A phenylalanine on a loop of the target, an Ecp2 effector protein domain-containing protein from leotiomyceta, nestles against the framework of a nanobody. Beside that loop, strands bearing aromatic and charged side chains meet the nanobody's CDRs. Every structure here is predicted, and every verdict on binding is computed from those structures rather than measured.

Target sequence: MHISLSSTVASLAALATLATPSSAFVMRIYDSGDCSGASRSVNVWDNTCATPGGFRSFTPTTYGTNHQRMYFFSPGNCGDIFNVLKEGWADGGGSLKIGTCYGFGNQVANAAASYYTA

Starting nanobody: QVQLQESGGGLVQPGGSLRLSCAASGFTVRDYFMYWVRQAPEKGLEWVSVILPGRGETYYADSVKGRFTVSRDNAKNTLYLQMNSLKPEDAAQYYCAKLEFDDDEKSRLVRGQGTQVTVSS

Folding the sequences together gives this model.
Amino acid sequence: MHISLSSTVASLAALATLATPSSAFVMRIYDSGDCSGASRSVNVWDNTCATPGGFRSFTPTTYGTNHQRMYFFSPGNCGDIFNVLKEGWADGGGSLKIGTCYGFGNQVANAAASYYTA
Amino acid sequence: QVQLQESGGGLVQPGGSLRLSCAASGFTVRDYFMYWVRQAPEKGLEWVSVILPGRGETYYADSVKGRFTVSRDNAKNTLYLQMNSLKPEDAAQYYCAKLEFDDDEKSRLVRGQGTQVTVSS
Repeated sequence: MHISLSSTVASLAALATLATPSSAFVMRIYDSGDCSGASRSVNVWDNTCATPGGFRSFTPTTYGTNHQRMYFFSPGNCGDIFNVLKEGWADGGGSLKIGTCYGFGNQVANAAASYYTA
Repeated sequence: QVQLQESGGGLVQPGGSLRLSCAASGFTVRDYFMYWVRQAPEKGLEWVSVILPGRGETYYADSVKGRFTVSRDNAKNTLYLQMNSLKPEDAAQYYCAKLEFDDDEKSRLVRGQGTQVTVSS
């Protein structure tokens, strides 16, 4: 009997056509300034802006791609370069390290971008 | 060397439109955060808009949102700012700028000479 192998082939083709994963700097963000209490995980994909809502501290949990640089913005968009609270390497090559808490003092970040730097 | 040349400024009536251009050389505009910033007399630089590298997401200062549109033509290596519904408070020297990281461990804007926009009746 001829089983319609199109469903099996379609399943394999569907698996074969799944996109390669995009890379992201992943962090937990906190309402507190010391990485305590309420938190959530945020992906900042390569060359994108994330607007996850306000946060006062964060802990990186996954590095982004080589030469990606993080920018943390006070306003809720990634455009205002005059209101960057912090910047650093997303790829682990600088001061931003997985597991370490970084805060903004009494300021609140409302957006974060990962940007390829040369 | 990096070079940015703005053009398209001029005198326009309130409510009018202008299209600014920024011809770039020495780098590929698609690969960088590209900014429009402006400076009115006796004021500091003010951010106007940005287009991000790659897919080209755009962001705008609240004061221009809905009236201005930033774009680029990657084949011509040129950045544009379409300014509609111009107001007297939009009068300023407008600069095209490239965001870059330099050797002192900090990002900065590298800008051109600018083009003047004047809004008067």

Residues are numbered sequentially along each chain, not by an antibody scheme. The phenylalanine is target F82, and binder V37, L45 and W47 gather around it. Each mutant is made from, and compared with, the parent sequence, meaning the best design so far. Edits are always in the binder.

## Mutant 1: Y32->N + S107->N

Y32 in CDR1 has no steady partner, while S107 in CDR3 hydrogen-bonds to target Y71 and E87. Predicted binding is far weaker, and the starting design stays. The mutant cannot be placed on the target with confidence, so there are no new contacts to read. Asparagine may fit poorly in the serine's place, but either edit could be responsible.

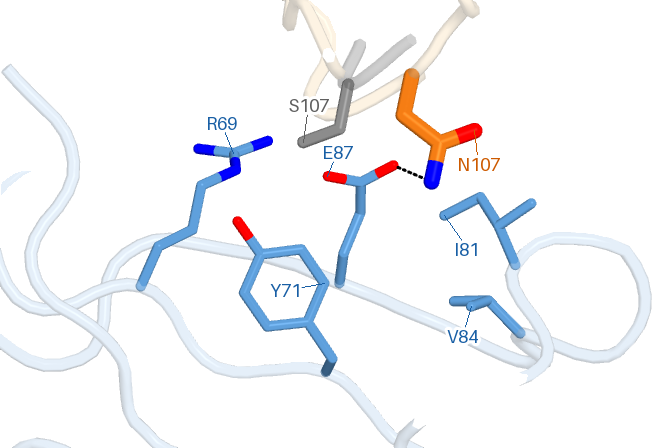
S107->N near target Y71 and E87, with the old side chain gray, the new one orange and target residues blue. Here and below, any dashes link polar atoms that lie close in one sampled model; only those that persist from model to model count as bonds in the text.

## Mutant 2: Y59->D

Y59 in CDR2 lies against target C49, N77 and C78. The mutant scores below the parent sequence. Aspartate only grazes the target loop, and binder Y35 loses its hydrogen bond to the backbone of target G79. A short, charged side chain probably cannot cover this patch as a ring does.

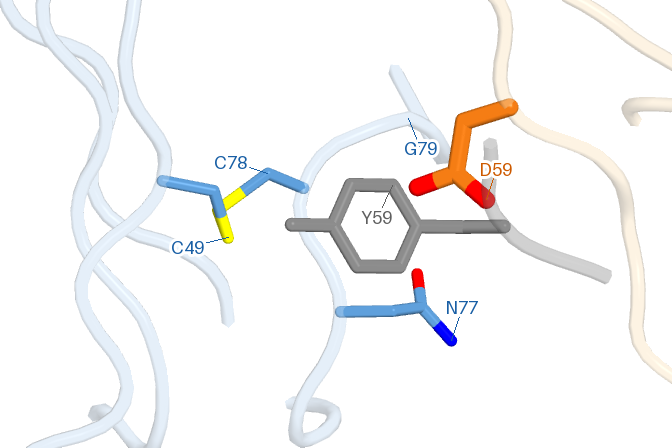
Y59->D beside target C49, N77, C78 and G79.

## Mutant 3: L99->V

L99 in CDR3 rests on target I81. Shortening it is predicted to boost binding, and V99 enters the parent sequence. Valine itself makes little contact, but binder Y32 now reaches target Y116 and the backbone of A118, and binder F33 meets target N47. Binder Y35 gives up its bond to target G79. The smaller residue may let CDR1 settle differently among these particular neighbors.

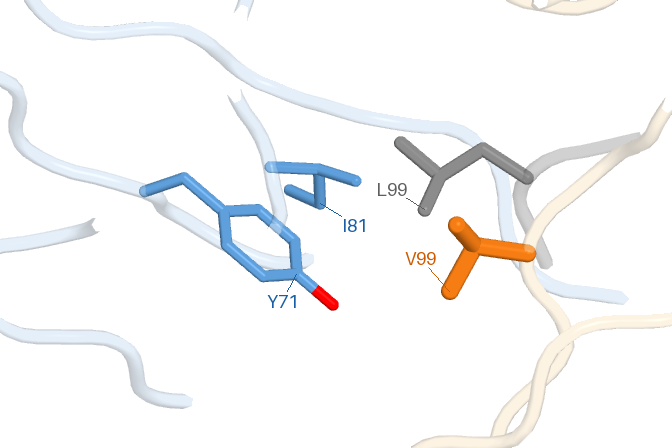
L99->V near target Y71 and I81, with the old binder laid onto the new pose.

## Mutant 4: Y35->L

Y35 in CDR1 now touches target I81 and Y115, hydrogen-bonding to the latter. With leucine here, the nanobody is predicted to bind far worse. L35 keeps the contact with target I81 but not with Y115, which suggests that a hydrophobic side chain needs tyrosine's reach or hydroxyl to serve here.

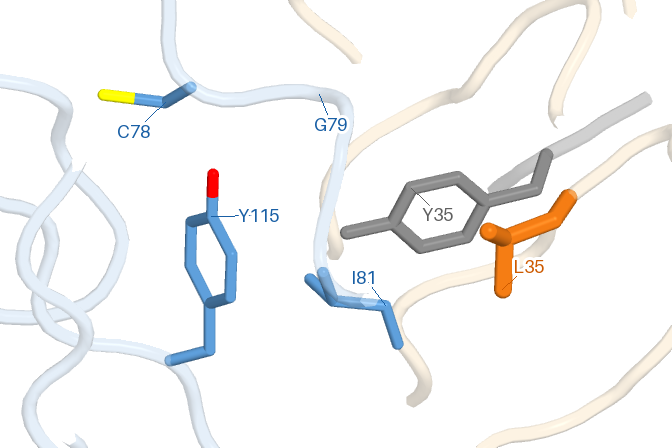
Y35->L among target G79, I81 and Y115.

## Mutant 5: E105->D

E105 in CDR3 only brushes target R69, W89 and G93. Predicted binding is essentially unchanged, and the edit is not kept. Aspartate does form a salt bridge with target R69 and a hydrogen bond to W89. The cost of taking charged groups out of water may offset these gains.

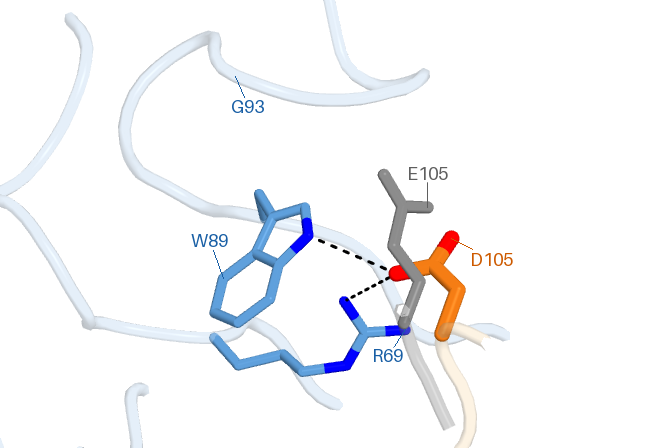
E105->D beside target R69, W89 and G93.

## Mutant 6: Y35->V + Y59->R

Binder Y35 contacts target I81 and Y115, and binder Y59 leans on target C49 and N77. The pair scores far below the parent sequence, and no reliable docking arrangement emerges. Removing both rings probably strips away too much packing, though their shares cannot be separated.

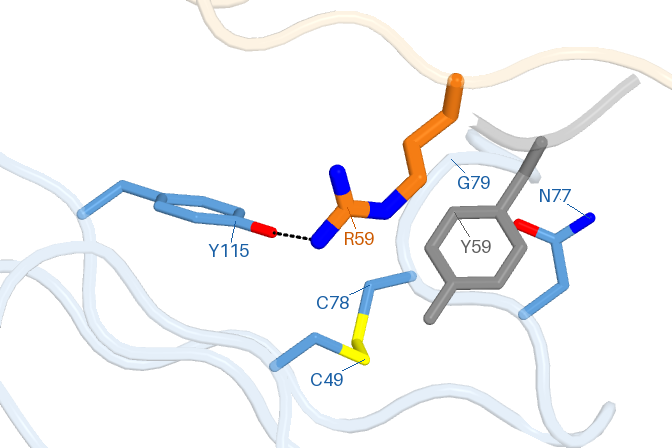
Y59->R near target C49, N77 and C78.

## Mutant 7: L109->Q

L109 in CDR3 sits against target F82. This edit is predicted to diminish binding sharply. Glutamine still touches F82, but the nanobody shifts, and CDR1 loses contacts with target N47, Y116 and A118. A polar amide is likely a poor substitute for leucine beside this hydrophobic loop.

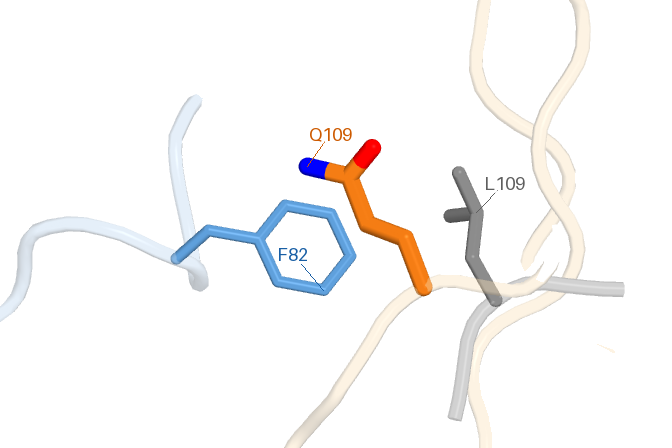
L109->Q next to target F82.

## Mutant 8: Y59->W + E105->D

Binder Y59 touches target C49 and N77, while binder E105 skims target R69, W89 and G93. Predicted binding is stronger, and both edits are carried forward.

In a shifted pose, W59 spreads across target N47, T48, C49, C78, A113 and Y115. Binder D105 forms a salt bridge with target R69 and bonds to W89, and binder D31 pairs backbone to backbone with target A118. Since E105->D alone is neutral, the broad indole probably supplies the gain, although the edits may cooperate.

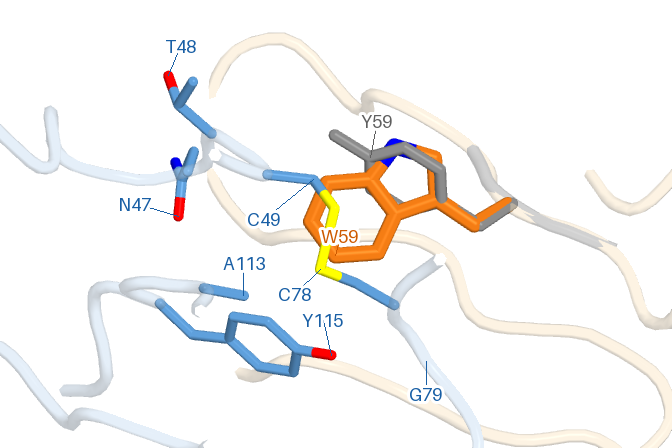
Y59->W against target T48, C49, C78 and Y115, with the old binder laid onto the new pose.

## Mutant 9: F33->L + K106->Y

F33 in CDR1 contacts target Y71, Y115 and T117, whereas K106 in CDR3 hardly reaches target R69 and E87. The mutant scores about level with the parent sequence, which is retained. L33 keeps only target Y115, and Y106 is as peripheral as the lysine. New hydrogen bonds elsewhere, such as binder D62 to target N77, may make up for the lost packing.

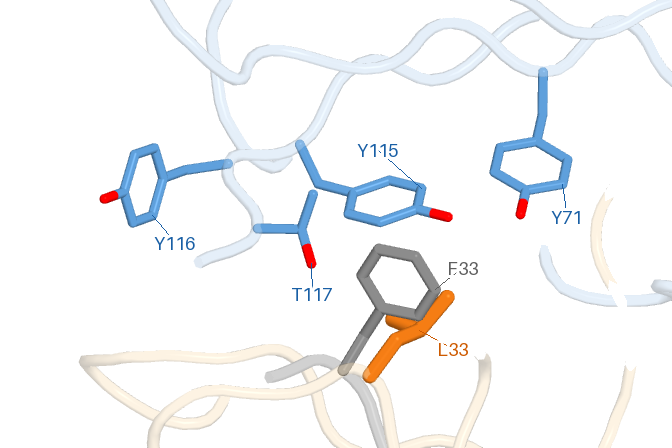
F33->L near target Y71, Y115 and T117.

## Mutant 10: Y32->L + Y35->S + W59->N

Binder Y32 touches target A118, binder Y35 meets target I81, and binder W59 covers the patch around target C49. Together the edits make predicted binding far weaker. L32 moves to target T117, S35 has no lasting contact, and N59 offers just a hydrogen bond to the backbone of target C78. The combined loss of aromatic surface is the likely cause.

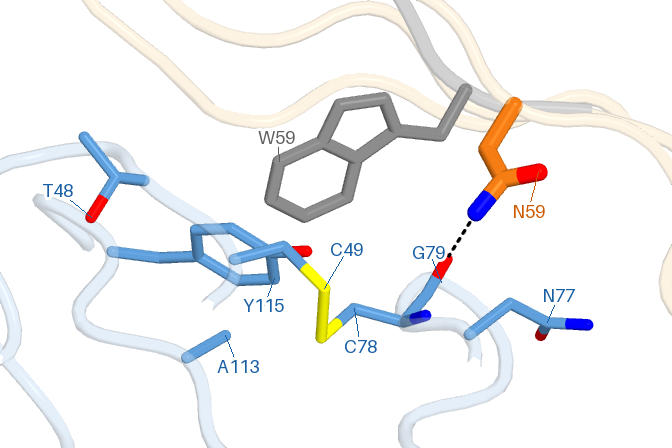
W59->N near target T48, C49, C78 and Y115.

## Mutant 11: S107->E

Binder S107 hydrogen-bonds to target Y71 and E87, and its backbone also bonds to E87. The glutamate version is predicted to bind far worse. Those bonds vanish, the new carboxylate lies close to that of target E87, and the pose moves. Charge repulsion probably compounds the loss of a compact polar fit.

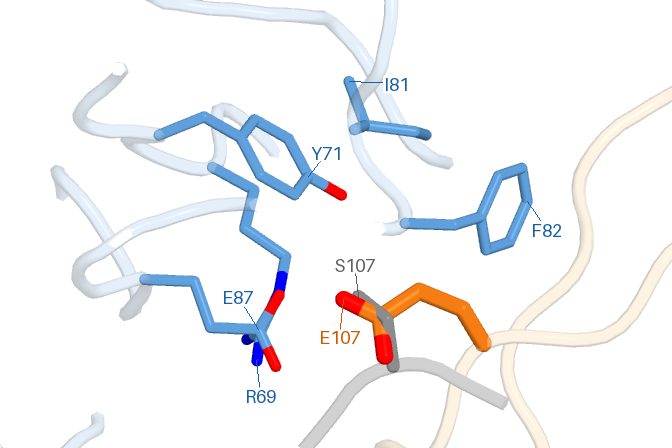
S107->E beside target R69, Y71 and E87.

## Mutant 12: Y32->W + K106->G

Binder Y32 rests on target A118, and binder K106 makes only glancing contact with target R69 and E87. This mutant scores far below the parent sequence. W32 touches target T117 and A118, but binder D31 loses its hold on A118, and G106 scarcely meets the target. The larger ring may disturb CDR1, or glycine may loosen CDR3.

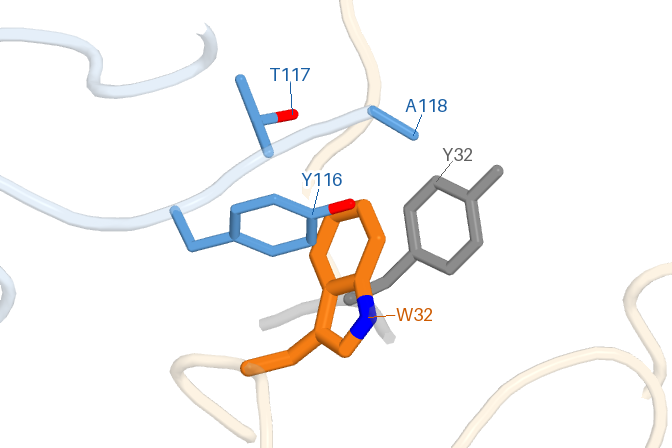
Y32->W alongside target Y116, T117 and A118.

## Mutant 13: D103->S

D103 in CDR3 has no steady contact with the target. The mutant is predicted to bind better and becomes the parent sequence. Serine finds no partner either, and the only other difference is that binder D31 stops packing against target A118. The contacts do not explain this gain.

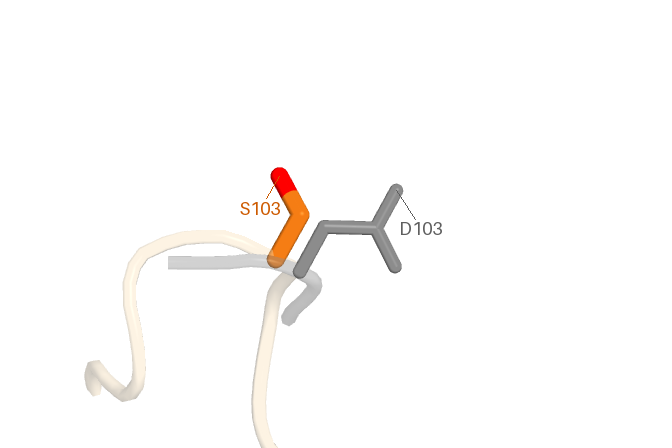
D103->S, with no target residue near enough to draw.

## Mutant 14: F33->W + D105->E + S107->G

Binder F33 lies on target Y71, Y115 and T117. Binder D105 engages target R69, W89 and S95, and binder S107 bonds to target Y71 and E87. The combination is predicted to diminish binding greatly. As the pose shifts, W33 finds target N47, T48, C78, A113 and Y115, but E105 and G107 all but let go. The new packing apparently cannot repay the loss of CDR3's polar network.

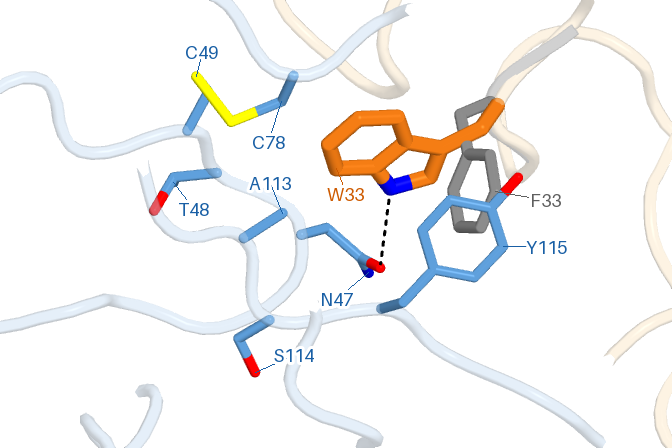
F33->W near target N47, T48, C78 and Y115, with the old binder laid onto the new pose.

## Mutant 15: F101->I

F101 in CDR3 presses against target R69, W89 and T117. Predicted binding is weaker with isoleucine. It keeps the same partners, but binder D31, F33 and W59 lose contacts with target A118, T117 and A113, respectively. Trading a flat ring for a branched chain may unsettle the surrounding fit in this parent sequence.

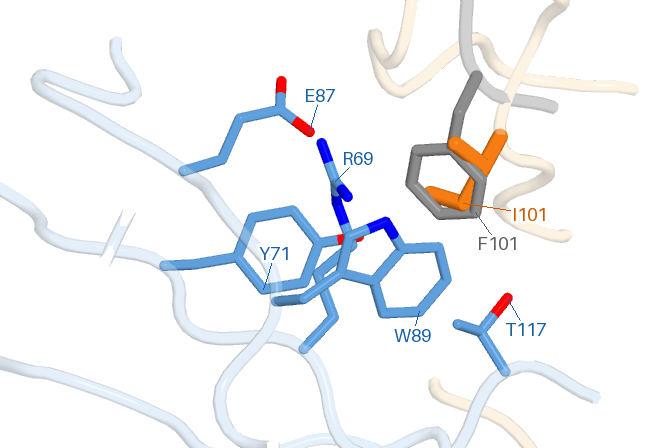
F101->I among target R69, W89 and T117.

## Mutant 16: F33->Q + V99->L + F101->I

Binder F33 contacts target Y71, Y115 and T117, binder V99 just grazes target Y71, and binder F101 meets target R69, W89 and T117. The mutant scores above the parent sequence, and all three edits are kept.

Q33 stays against target Y115 and adds hydrogen bonds to target T117 and the backbone of Y116. L99 regains target I81, and I101 keeps the phenylalanine's partners. Isoleucine at 101 is unfavorable alone, and leucine at 99 undoes an earlier gain, so these positions probably depend on one another. No single edit can be credited.

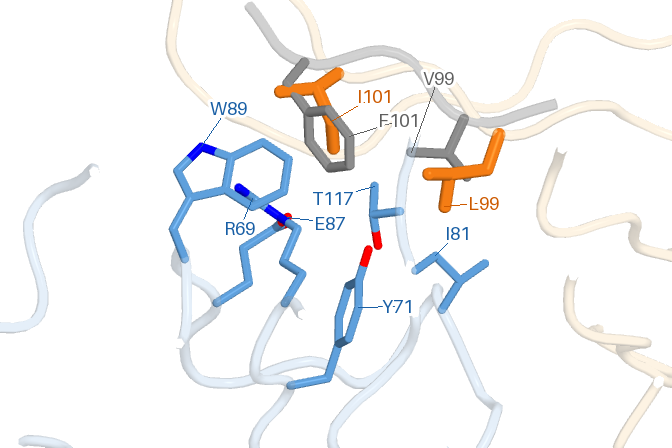
F101->I + V99->L near target R69, I81, W89 and T117.

## The resulting design

Mutant 16 is the best overall and is predicted to bind far better than the start. Its net edits are F33->Q + Y59->W + F101->I + D103->S + E105->D.

Final nanobody: QVQLQESGGGLVQPGGSLRLSCAASGFTVRDYQMYWVRQAPEKGLEWVSVILPGRGETWYADSVKGRFTVSRDNAKNTLYLQMNSLKPEDAAQYYCAKLEIDSDDKSRLVRGQGTQVTVSS

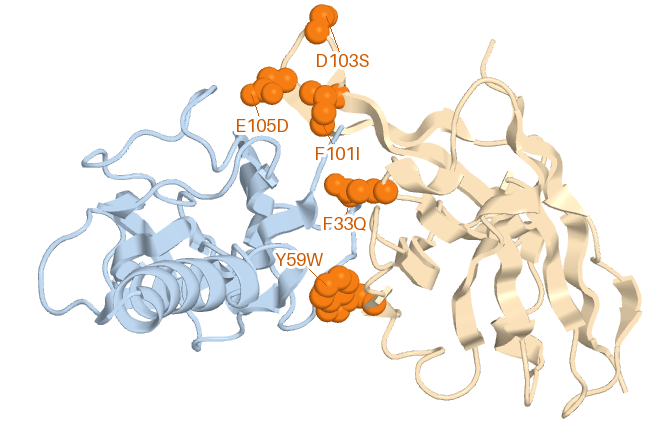
The final complex, with the target pale blue, the binder pale orange and side chains that differ from the start as orange spheres.

## What this target wants

The predictions favor hydrophobic cover for the target loop. In the confidently modelled final interface, binder V37, L45 and W47, none of them varied, surround target F82, while binder Y35, L99 and L109 meet target I81. A broad aromatic at binder position 59, best as tryptophan among those tried, suits the patch of target T48, C49, C78 and Y115.

Along the strands, the predictions favor closely fitted polar groups, above all binder S107 against target Y71 and E87. Binder D105 complements target R69, though it brings no gain alone. Binder Q33, which bonds near the target's C terminus, and I101, which lies on target R69 and W89, are supported only as a set with L99. Serine is preferred to aspartate at binder position 103 for no visible reason.

The predictions argue against an acid at binder position 59 or 107, a smaller residue in place of Y35, and glutamine in place of L109. Every mutant that replaces binder Y32 also fares badly, though always in the company of other edits.